Researcher: What surface does this nanobody cover on its target, a DUF4431 domain-containing protein from a Deltaproteobacteria bacterium?

The target is MKTLLALLALLTILPSAGHGQQQGWFHYDPSVSRIQGNLIQVTKYGKPTYGSEPETDEKVEVPILVLPTPIRVRTNPERRDALEPMTNVSFVQLIFPDDPAGNLKKYLDQTIVVSGTLALGRRGGHFTDVVMTVKVVNPTGKPL

The starting nanobody is EVQLVESGGGLVQAGGSLRLSCVASGITLRDSPLAWYRQPPGNERDWVATITPKVTFYADSVKGRFTVSRDNAKNTLYLQMNSLEPEDTATYYCWDFNTDIWGQGTLVTVSS

This is the structural model for those sequences.
Amino acid sequence: MKTLLALLALLTILPSAGHGQQQGWFHYDPSVSRIQGNLIQVTKYGKPTYGSEPETDEKVEVPILVLPTPIRVRTNPERRDALEPMTNVSFVQLIFPDDPAGNLKKYLDQTIVVSGTLALGRRGGHFTDVVMTVKVVNPTGKPL
Amino acid sequence: EVQLVESGGGLVQAGGSLRLSCVASGITLRDSPLAWYRQPPGNERDWVATITPKVTFYADSVKGRFTVSRDNAKNTLYLQMNSLEPEDTATYYCWDFNTDIWGQGTLVTVSS
Repeated sequence: MKTLLALLALLTILPSAGHGQQQGWFHYDPSVSRIQGNLIQVTKYGKPTYGSEPETDEKVEVPILVLPTPIRVRTNPERRDALEPMTNVSFVQLIFPDDPAGNLKKYLDQTIVVSGTLALGRRGGHFTDVVMTVKVVNPTGKPL
Repeated sequence: EVQLVESGGGLVQAGGSLRLSCVASGITLRDSPLAWYRQPPGNERDWVATITPKVTFYADSVKGRFTVSRDNAKNTLYLQMNSLEPEDTATYYCWDFNTDIWGQGTLVTVSS
């Protein structure tokens, strides 16, 4: 896949089959990342049992960005903490610090671009392995 | 309780077509976001496609070749797979976003 091989066969000696887009590494917080995908909203069971006893659990609406091509995420190389890298990320839950979920209704089932900081989904209320704390939503869905 | 049952897998030659089915019970497909996943032998499960009550989305690796549809009267989700390639060989699953319930899977083998 070096320069010479690209002249003969591409990075992808793979026949452009299936994964013809390049993927770079994204970095966890504090890096700001921009990702593009399809916005869906799913209903999950929240407190107190997170689905073990659904009749007693609250239902929570969770915005998830579905990425047409999976991304890879790792620790910022300048950070002292080594966080687990994630290499097959197709779903990113979006977290809005000030709860603008109502503002997303008009973008459901559409492609959007979001910018924010990525983190491992380790806490209660996190429903994907990687989550994004959103800073900016691009309402036009245009590529960056 | 939610149950999802896939069927329609089998052996097919490259360039061929196959149609998978996922029969649901305990949920209504019209109201539920569902996904197709696949697990190639020895690899992780990869997302293939999502259907919401309104629209469908596809992974770039299958866009243009695969189509999701549903029959609400039969509570059945379909995956039409065209122009199959050897790298499409996998066990195919349907999965319910809301409950995190998986089907048992159906094996698709694409031979050269």

Modeller: It covers strands bearing the target's hydrophobic I40, V42, V66 and F91, plus neighbouring loops. Numbering runs sequentially along each chain, without an antibody scheme. All structures and binding effects here are computed, not measured.

Researcher: What about the binder mutations F to G at position 57, Y to L at 58 and N to L at 98?

Modeller: On the target, F57 contacts N38, I40 and D109, Y58 grazes P68, and N98 hydrogen-bonds to T43's backbone. This mutant is predicted to weaken binding greatly. No reliable pose emerges, so blaming lost packing and hydrogen bonding is conjecture.

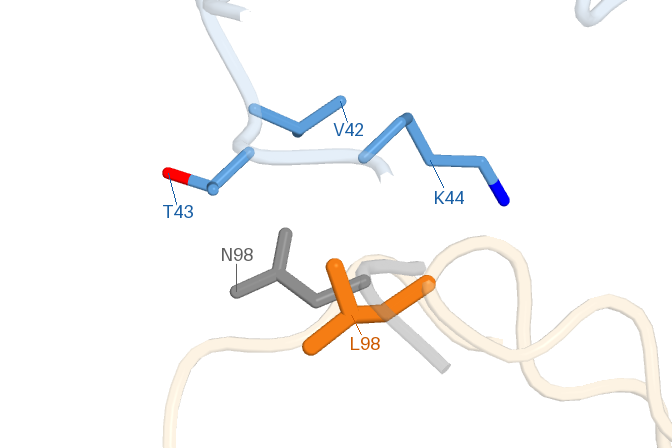
N to L at position 98, old side chain gray and new orange, with target V42, T43 and K44 in blue. Here and below, any dashes link polar atoms that lie close in one sampled model; the text goes by what most predictions agree on, which may be fewer bonds.

Researcher: And D to N at position 31, F to Y at 57 and N to H at 98?

Modeller: D31 has no stable contact; the other two sit as described. Predicted binding hardly changes. The binder shifts, putting Y57 against target V66, L67 and P68 and H98 against target Y45, perhaps offsetting contacts lost elsewhere.

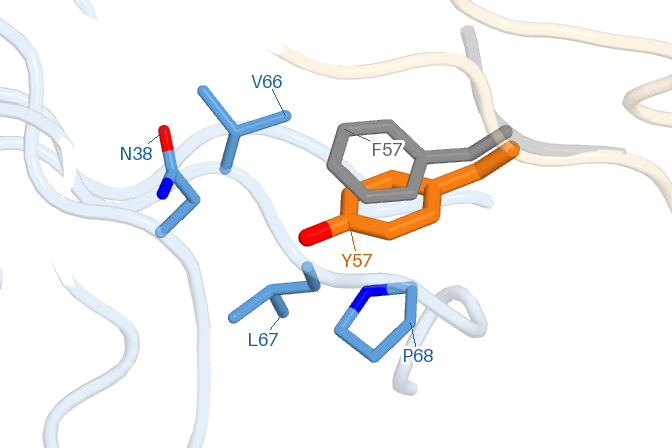
F to Y at position 57, the old binder overlaid on the new pose, near target V66, L67 and P68.

Researcher: P to Y at position 33, K to H at 54 and N to H at 98?

Modeller: P33 rests on target V42, K54 brushes target D109, and N98 bonds to target T43. Binding is predicted to weaken sharply. Without a trustworthy pose, the cause is unclear.

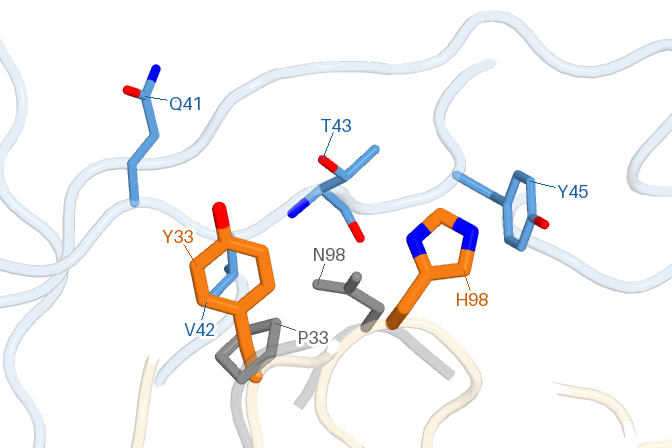
P to Y at position 33 and N to H at 98, overlaid on the earlier pose, near target V42, T43 and Y45.

Researcher: R to S at position 30, F to L at 57 and N to Q at 98?

Modeller: R30 has no lasting contact, while F57 covers target N38, I40 and D109 and N98 holds target T43. These mutations are predicted to strengthen binding, making this the best design so far. L57 meets target N38 and V66, while Q98 only skims the surface. Leucine may fit that patch better, though three residues change together.

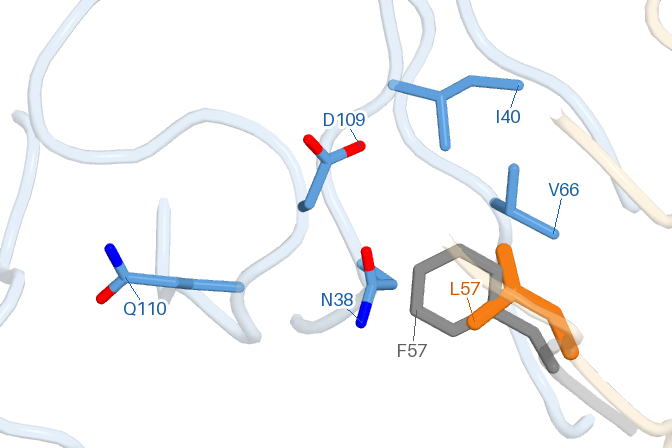
F to L at position 57, near target N38, I40 and V66.

Researcher: On that background, T to L at position 50?

Modeller: T50 grazes target F91. The mutation is predicted to strengthen binding and is carried forward. L50 lightly touches target I40, V66 and F91, and binder W95 gains contact with that F91. A nonpolar side chain probably suits this hydrophobic patch.

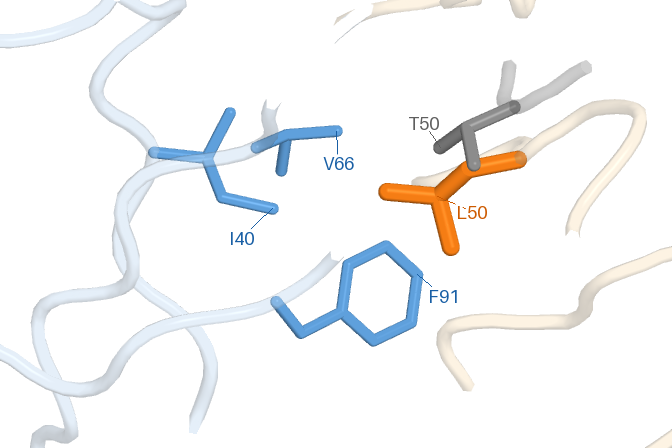
T to L at position 50, near target I40, V66 and F91.

Researcher: P to A at position 33, L to Y at 57 and Q to N at 98?

Modeller: On the target, P33 touches V42, L57 touches N38, V66 and L144, and Q98 contacts K44 and Y45. Predicted binding stays level. A33 keeps its contact, and Y57 and N98 bond to the target backbone at D109 and T43 respectively, possibly an even trade.

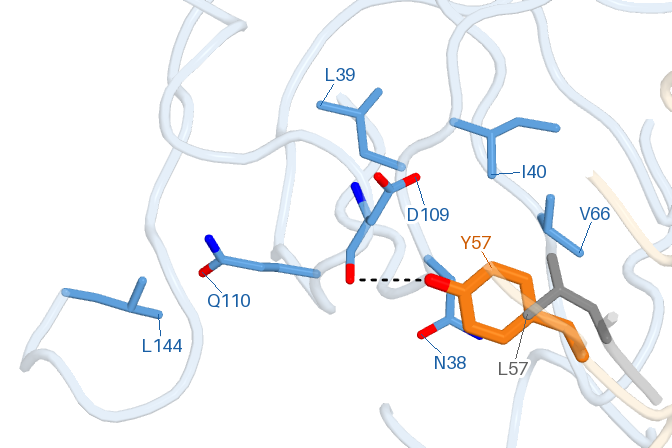
L to Y at position 57, near target N38, I40 and D109.

Researcher: L to F at position 50, T to L at 52 and L to M at 57?

Modeller: L50 and T52 skim the hydrophobic patch, beside L57 on target V66. The combination is predicted to weaken binding. All three new residues reach V66, but the pose moves and binder W47 loses it, which suggests crowding.

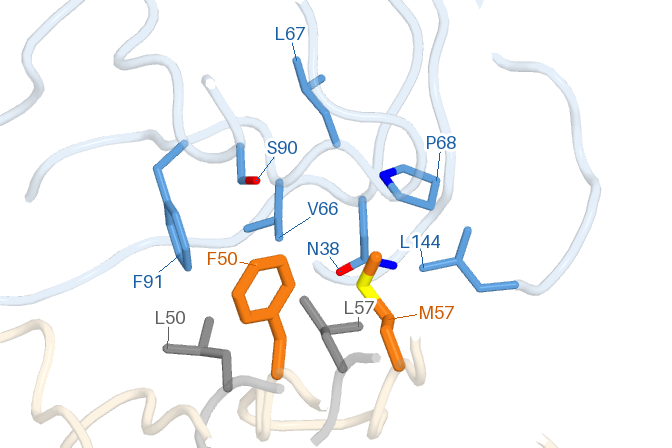
L to M at position 57 and L to F at 50, near target V66, P68 and F91.

Researcher: P to Y at position 33, A to W at 59 and Q to D at 98?

Modeller: P33 sits on target V42, A59 grazes target P68, and Q98 lies against target Y45. Much weaker binding is predicted. Y33 keeps its contact, W59 hardly engages, and D98 loses the Y45 packing. Added bulk or the new charge could be responsible.

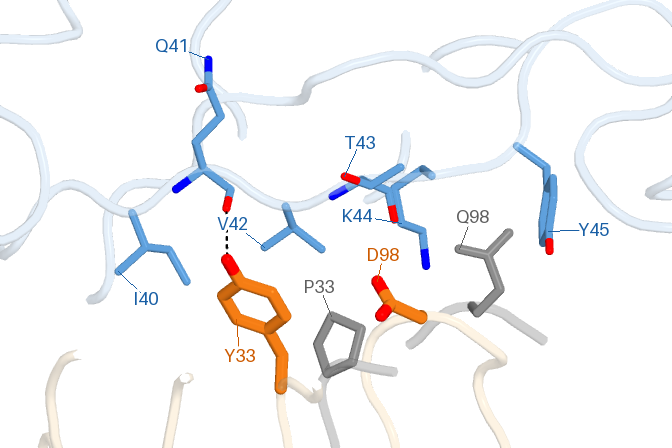
Q to D at position 98 and P to Y at 33, near target V42, K44 and Y45.

Researcher: T to I at position 52, W to A at 95 and T to I at 99?

Modeller: T52 brushes target I40, W95 contacts target F91, and T99 has no steady partner. Binding is predicted to stay about the same. I52 and I99 settle on target I40 and Y45, perhaps compensating for the missing tryptophan.

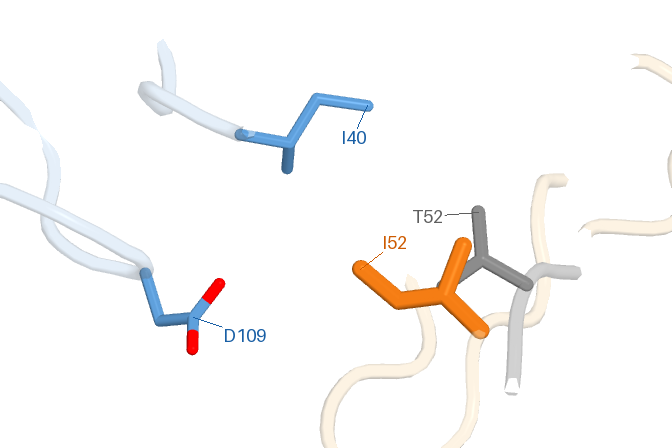
T to I at position 52, near target I40 and D109.

Researcher: T to P at position 56, L to F at 57 and Q to D at 98?

Modeller: T56 makes no stable contact, L57 spans target N38, V66 and L144, and Q98 meets target K44 and Y45. This set is predicted to weaken binding. F57 exchanges V66 and L144 for target I40 and D109, and D98 moves to target T43; either exchange may be unfavorable.

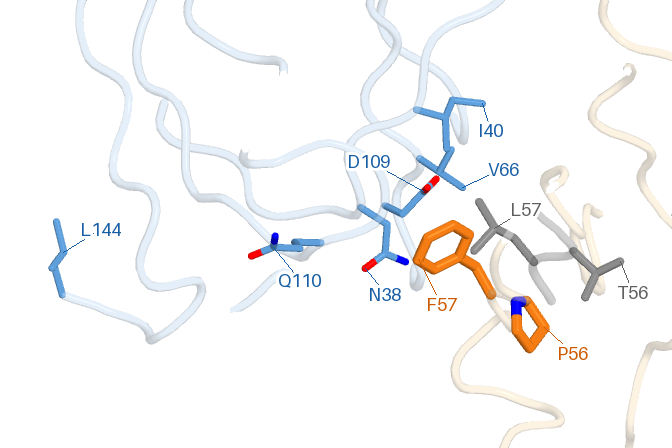
L to F at position 57 and T to P at 56, near target N38, I40 and D109.

Researcher: F to L at position 97?

Modeller: F97 lies against target V42, K44, I64 and F127. The prediction is essentially unchanged. L97 retains V42 and a backbone hydrogen bond to K44 and adds target F91, so a smaller hydrophobic residue seems sufficient.

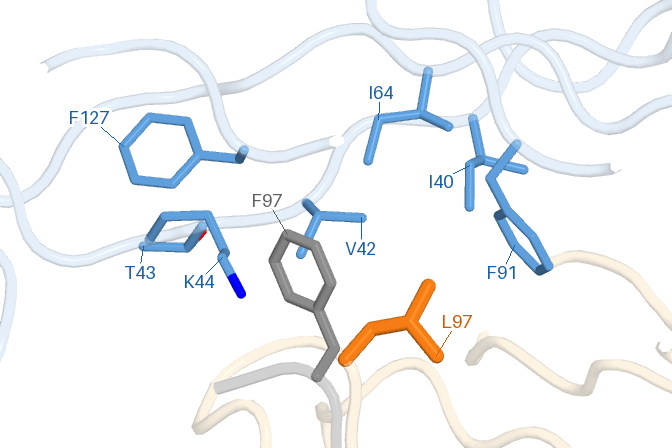
F to L at position 97, near target V42, K44 and F91.

Researcher: A to Y at position 59?

Modeller: A59 just reaches target P68. This single mutation is predicted to weaken binding severely. Y59 meets target P70, the pose shifts, and binder Q98 loses its bond to target K44. The ring probably cannot fit without displacing the binder.

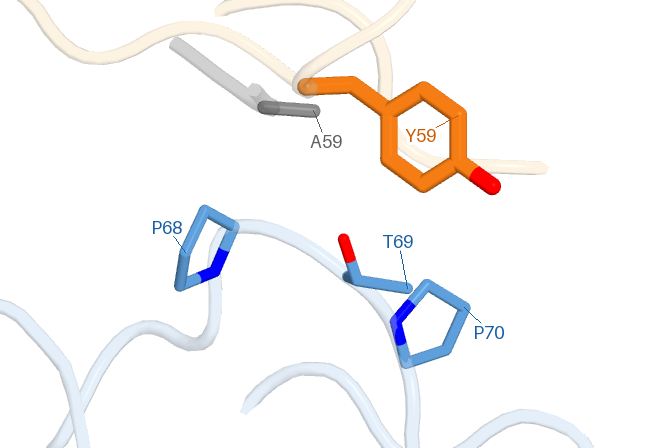
A to Y at position 59, near target P68, T69 and P70.

Researcher: L to F at position 57, alone?

Modeller: L57 touches target N38, V66 and L144. Reverting it is predicted to weaken binding. F57 contacts target N38 and I40 instead, suggesting that leucine's fit against V66 and L144 matters.

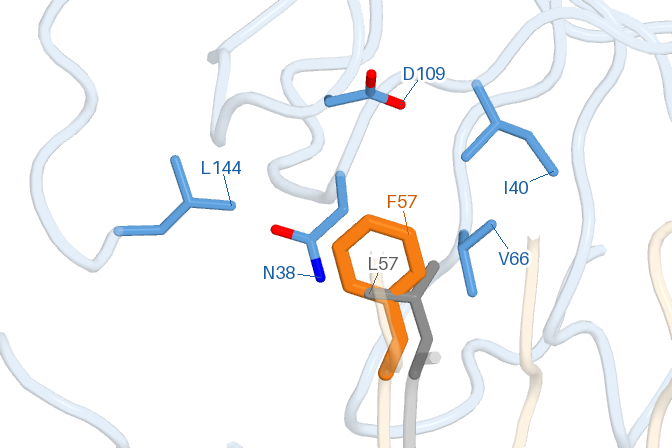
L to F at position 57, near target N38, V66 and L144.

Researcher: P to V at position 33, K to F at 54 and Q to Y at 98?

Modeller: On the target, P33 contacts V42, K54 grazes D109, and Q98 meets K44 and Y45. Predicted binding weakens. V33 and F54 keep similar contacts, and Y98 even adds a hydrogen bond to Y45, so the contacts don't explain it.

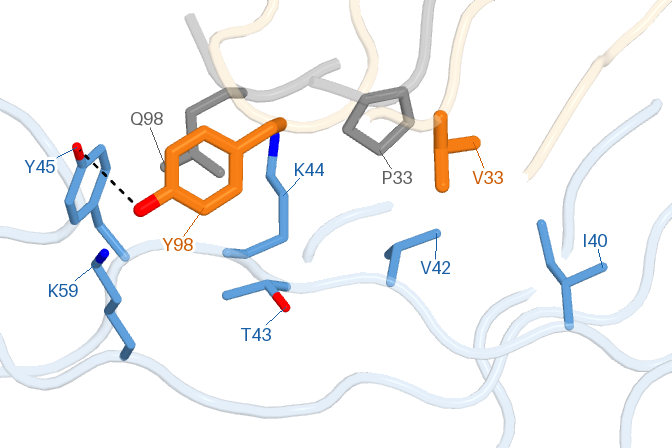
Q to Y at position 98 and P to V at 33, near target V42, K44 and Y45.

Researcher: A to P at position 59?

Modeller: A59 sits at the edge of target P68. The change is predicted to weaken binding. P59 sits similarly, but binder W95 loses target F91 and Q98 loses its bond to target K44. Proline may strain the backbone beside binder D60, which bonds to P68.

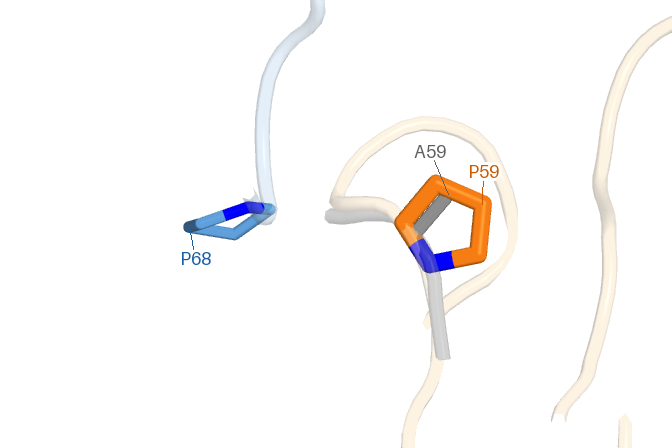
A to P at position 59, near target P68.

Researcher: D to N at position 31, L to T at 50 and L to F at 57?

Modeller: D31 lacks a steady partner, and both leucines face the hydrophobic patch. The mutant is predicted to weaken binding markedly. The pose shifts, N31 stays unengaged, T50 merely grazes target F91, and F57 keeps only target N38. Losing both leucines is the likely cause.

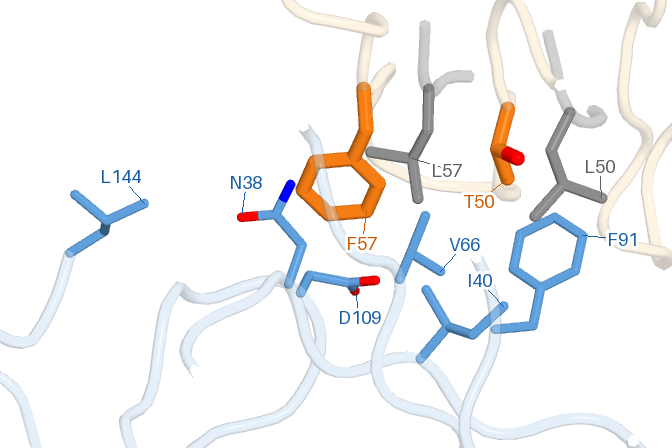
L to F at position 57 and L to T at 50, near target N38, V66 and F91.

Researcher: D to N at position 31, V to H at 55 and Q to N at 98?

Modeller: D31 is unengaged, V55 touches target L144, and Q98 contacts target K44 and Y45. Together these are predicted to strengthen binding, and they are kept. N31 hydrogen-bonds to the target backbone at G51, and N98 at Y45 and Y50. H55 adds packing against target I40 and a bond to target D109. The new polar network probably helps, though no single mutation can take the credit.

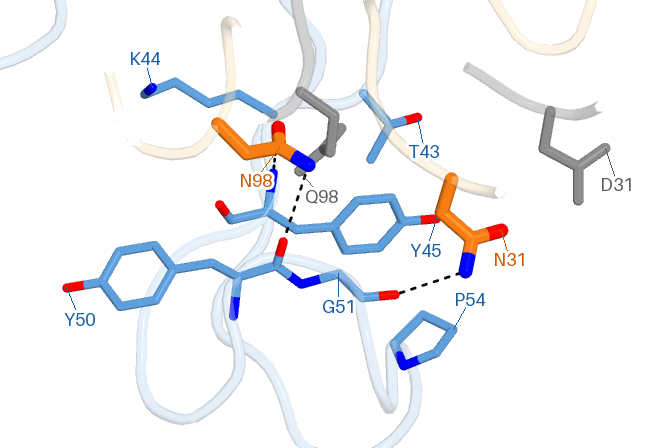
Q to N at position 98 and D to N at 31, near target Y45, Y50 and G51.

Researcher: Which design is best overall?

Modeller: That mutant, predicted to bind far more strongly than the start: EVQLVESGGGLVQAGGSLRLSCVASGITLSNSPLAWYRQPPGNERDWVALITPKHTLYADSVKGRFTVSRDNAKNTLYLQMNSLEPEDTATYYCWDFNTDIWGQGTLVTVSS

It carries S30, N31, L50, H55 and L57, with position 98 back to asparagine.

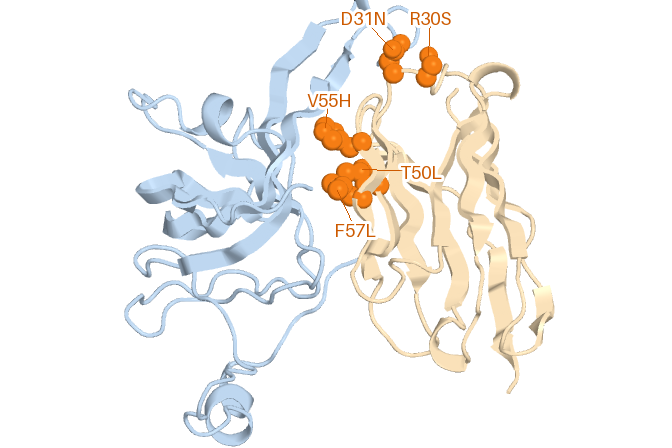
The final complex, target pale blue and binder pale orange, with side chains that differ from the start as orange spheres.

Researcher: What does this target want from a binder?

Modeller: The predictions favor hydrophobic cover for target I40, V42, V66 and F91, supplied by binder P33, Y37, W47, leucines at 50 and 57, and phenylalanine or leucine at 97. Around that they favor hydrogen-bonding residues: binder N31 and N98 for the target backbone from Y45 to G51, H55 for target D109, D46 for target N88, and D60 for target P68 and T69.

They disfavor phenylalanine at binder position 57, threonine at 50, and a large ring or proline in place of alanine at 59. Tyrosine at 33, aspartate at 98 and extra bulk at both 50 and 52 also look risky, though those appear only alongside other mutations.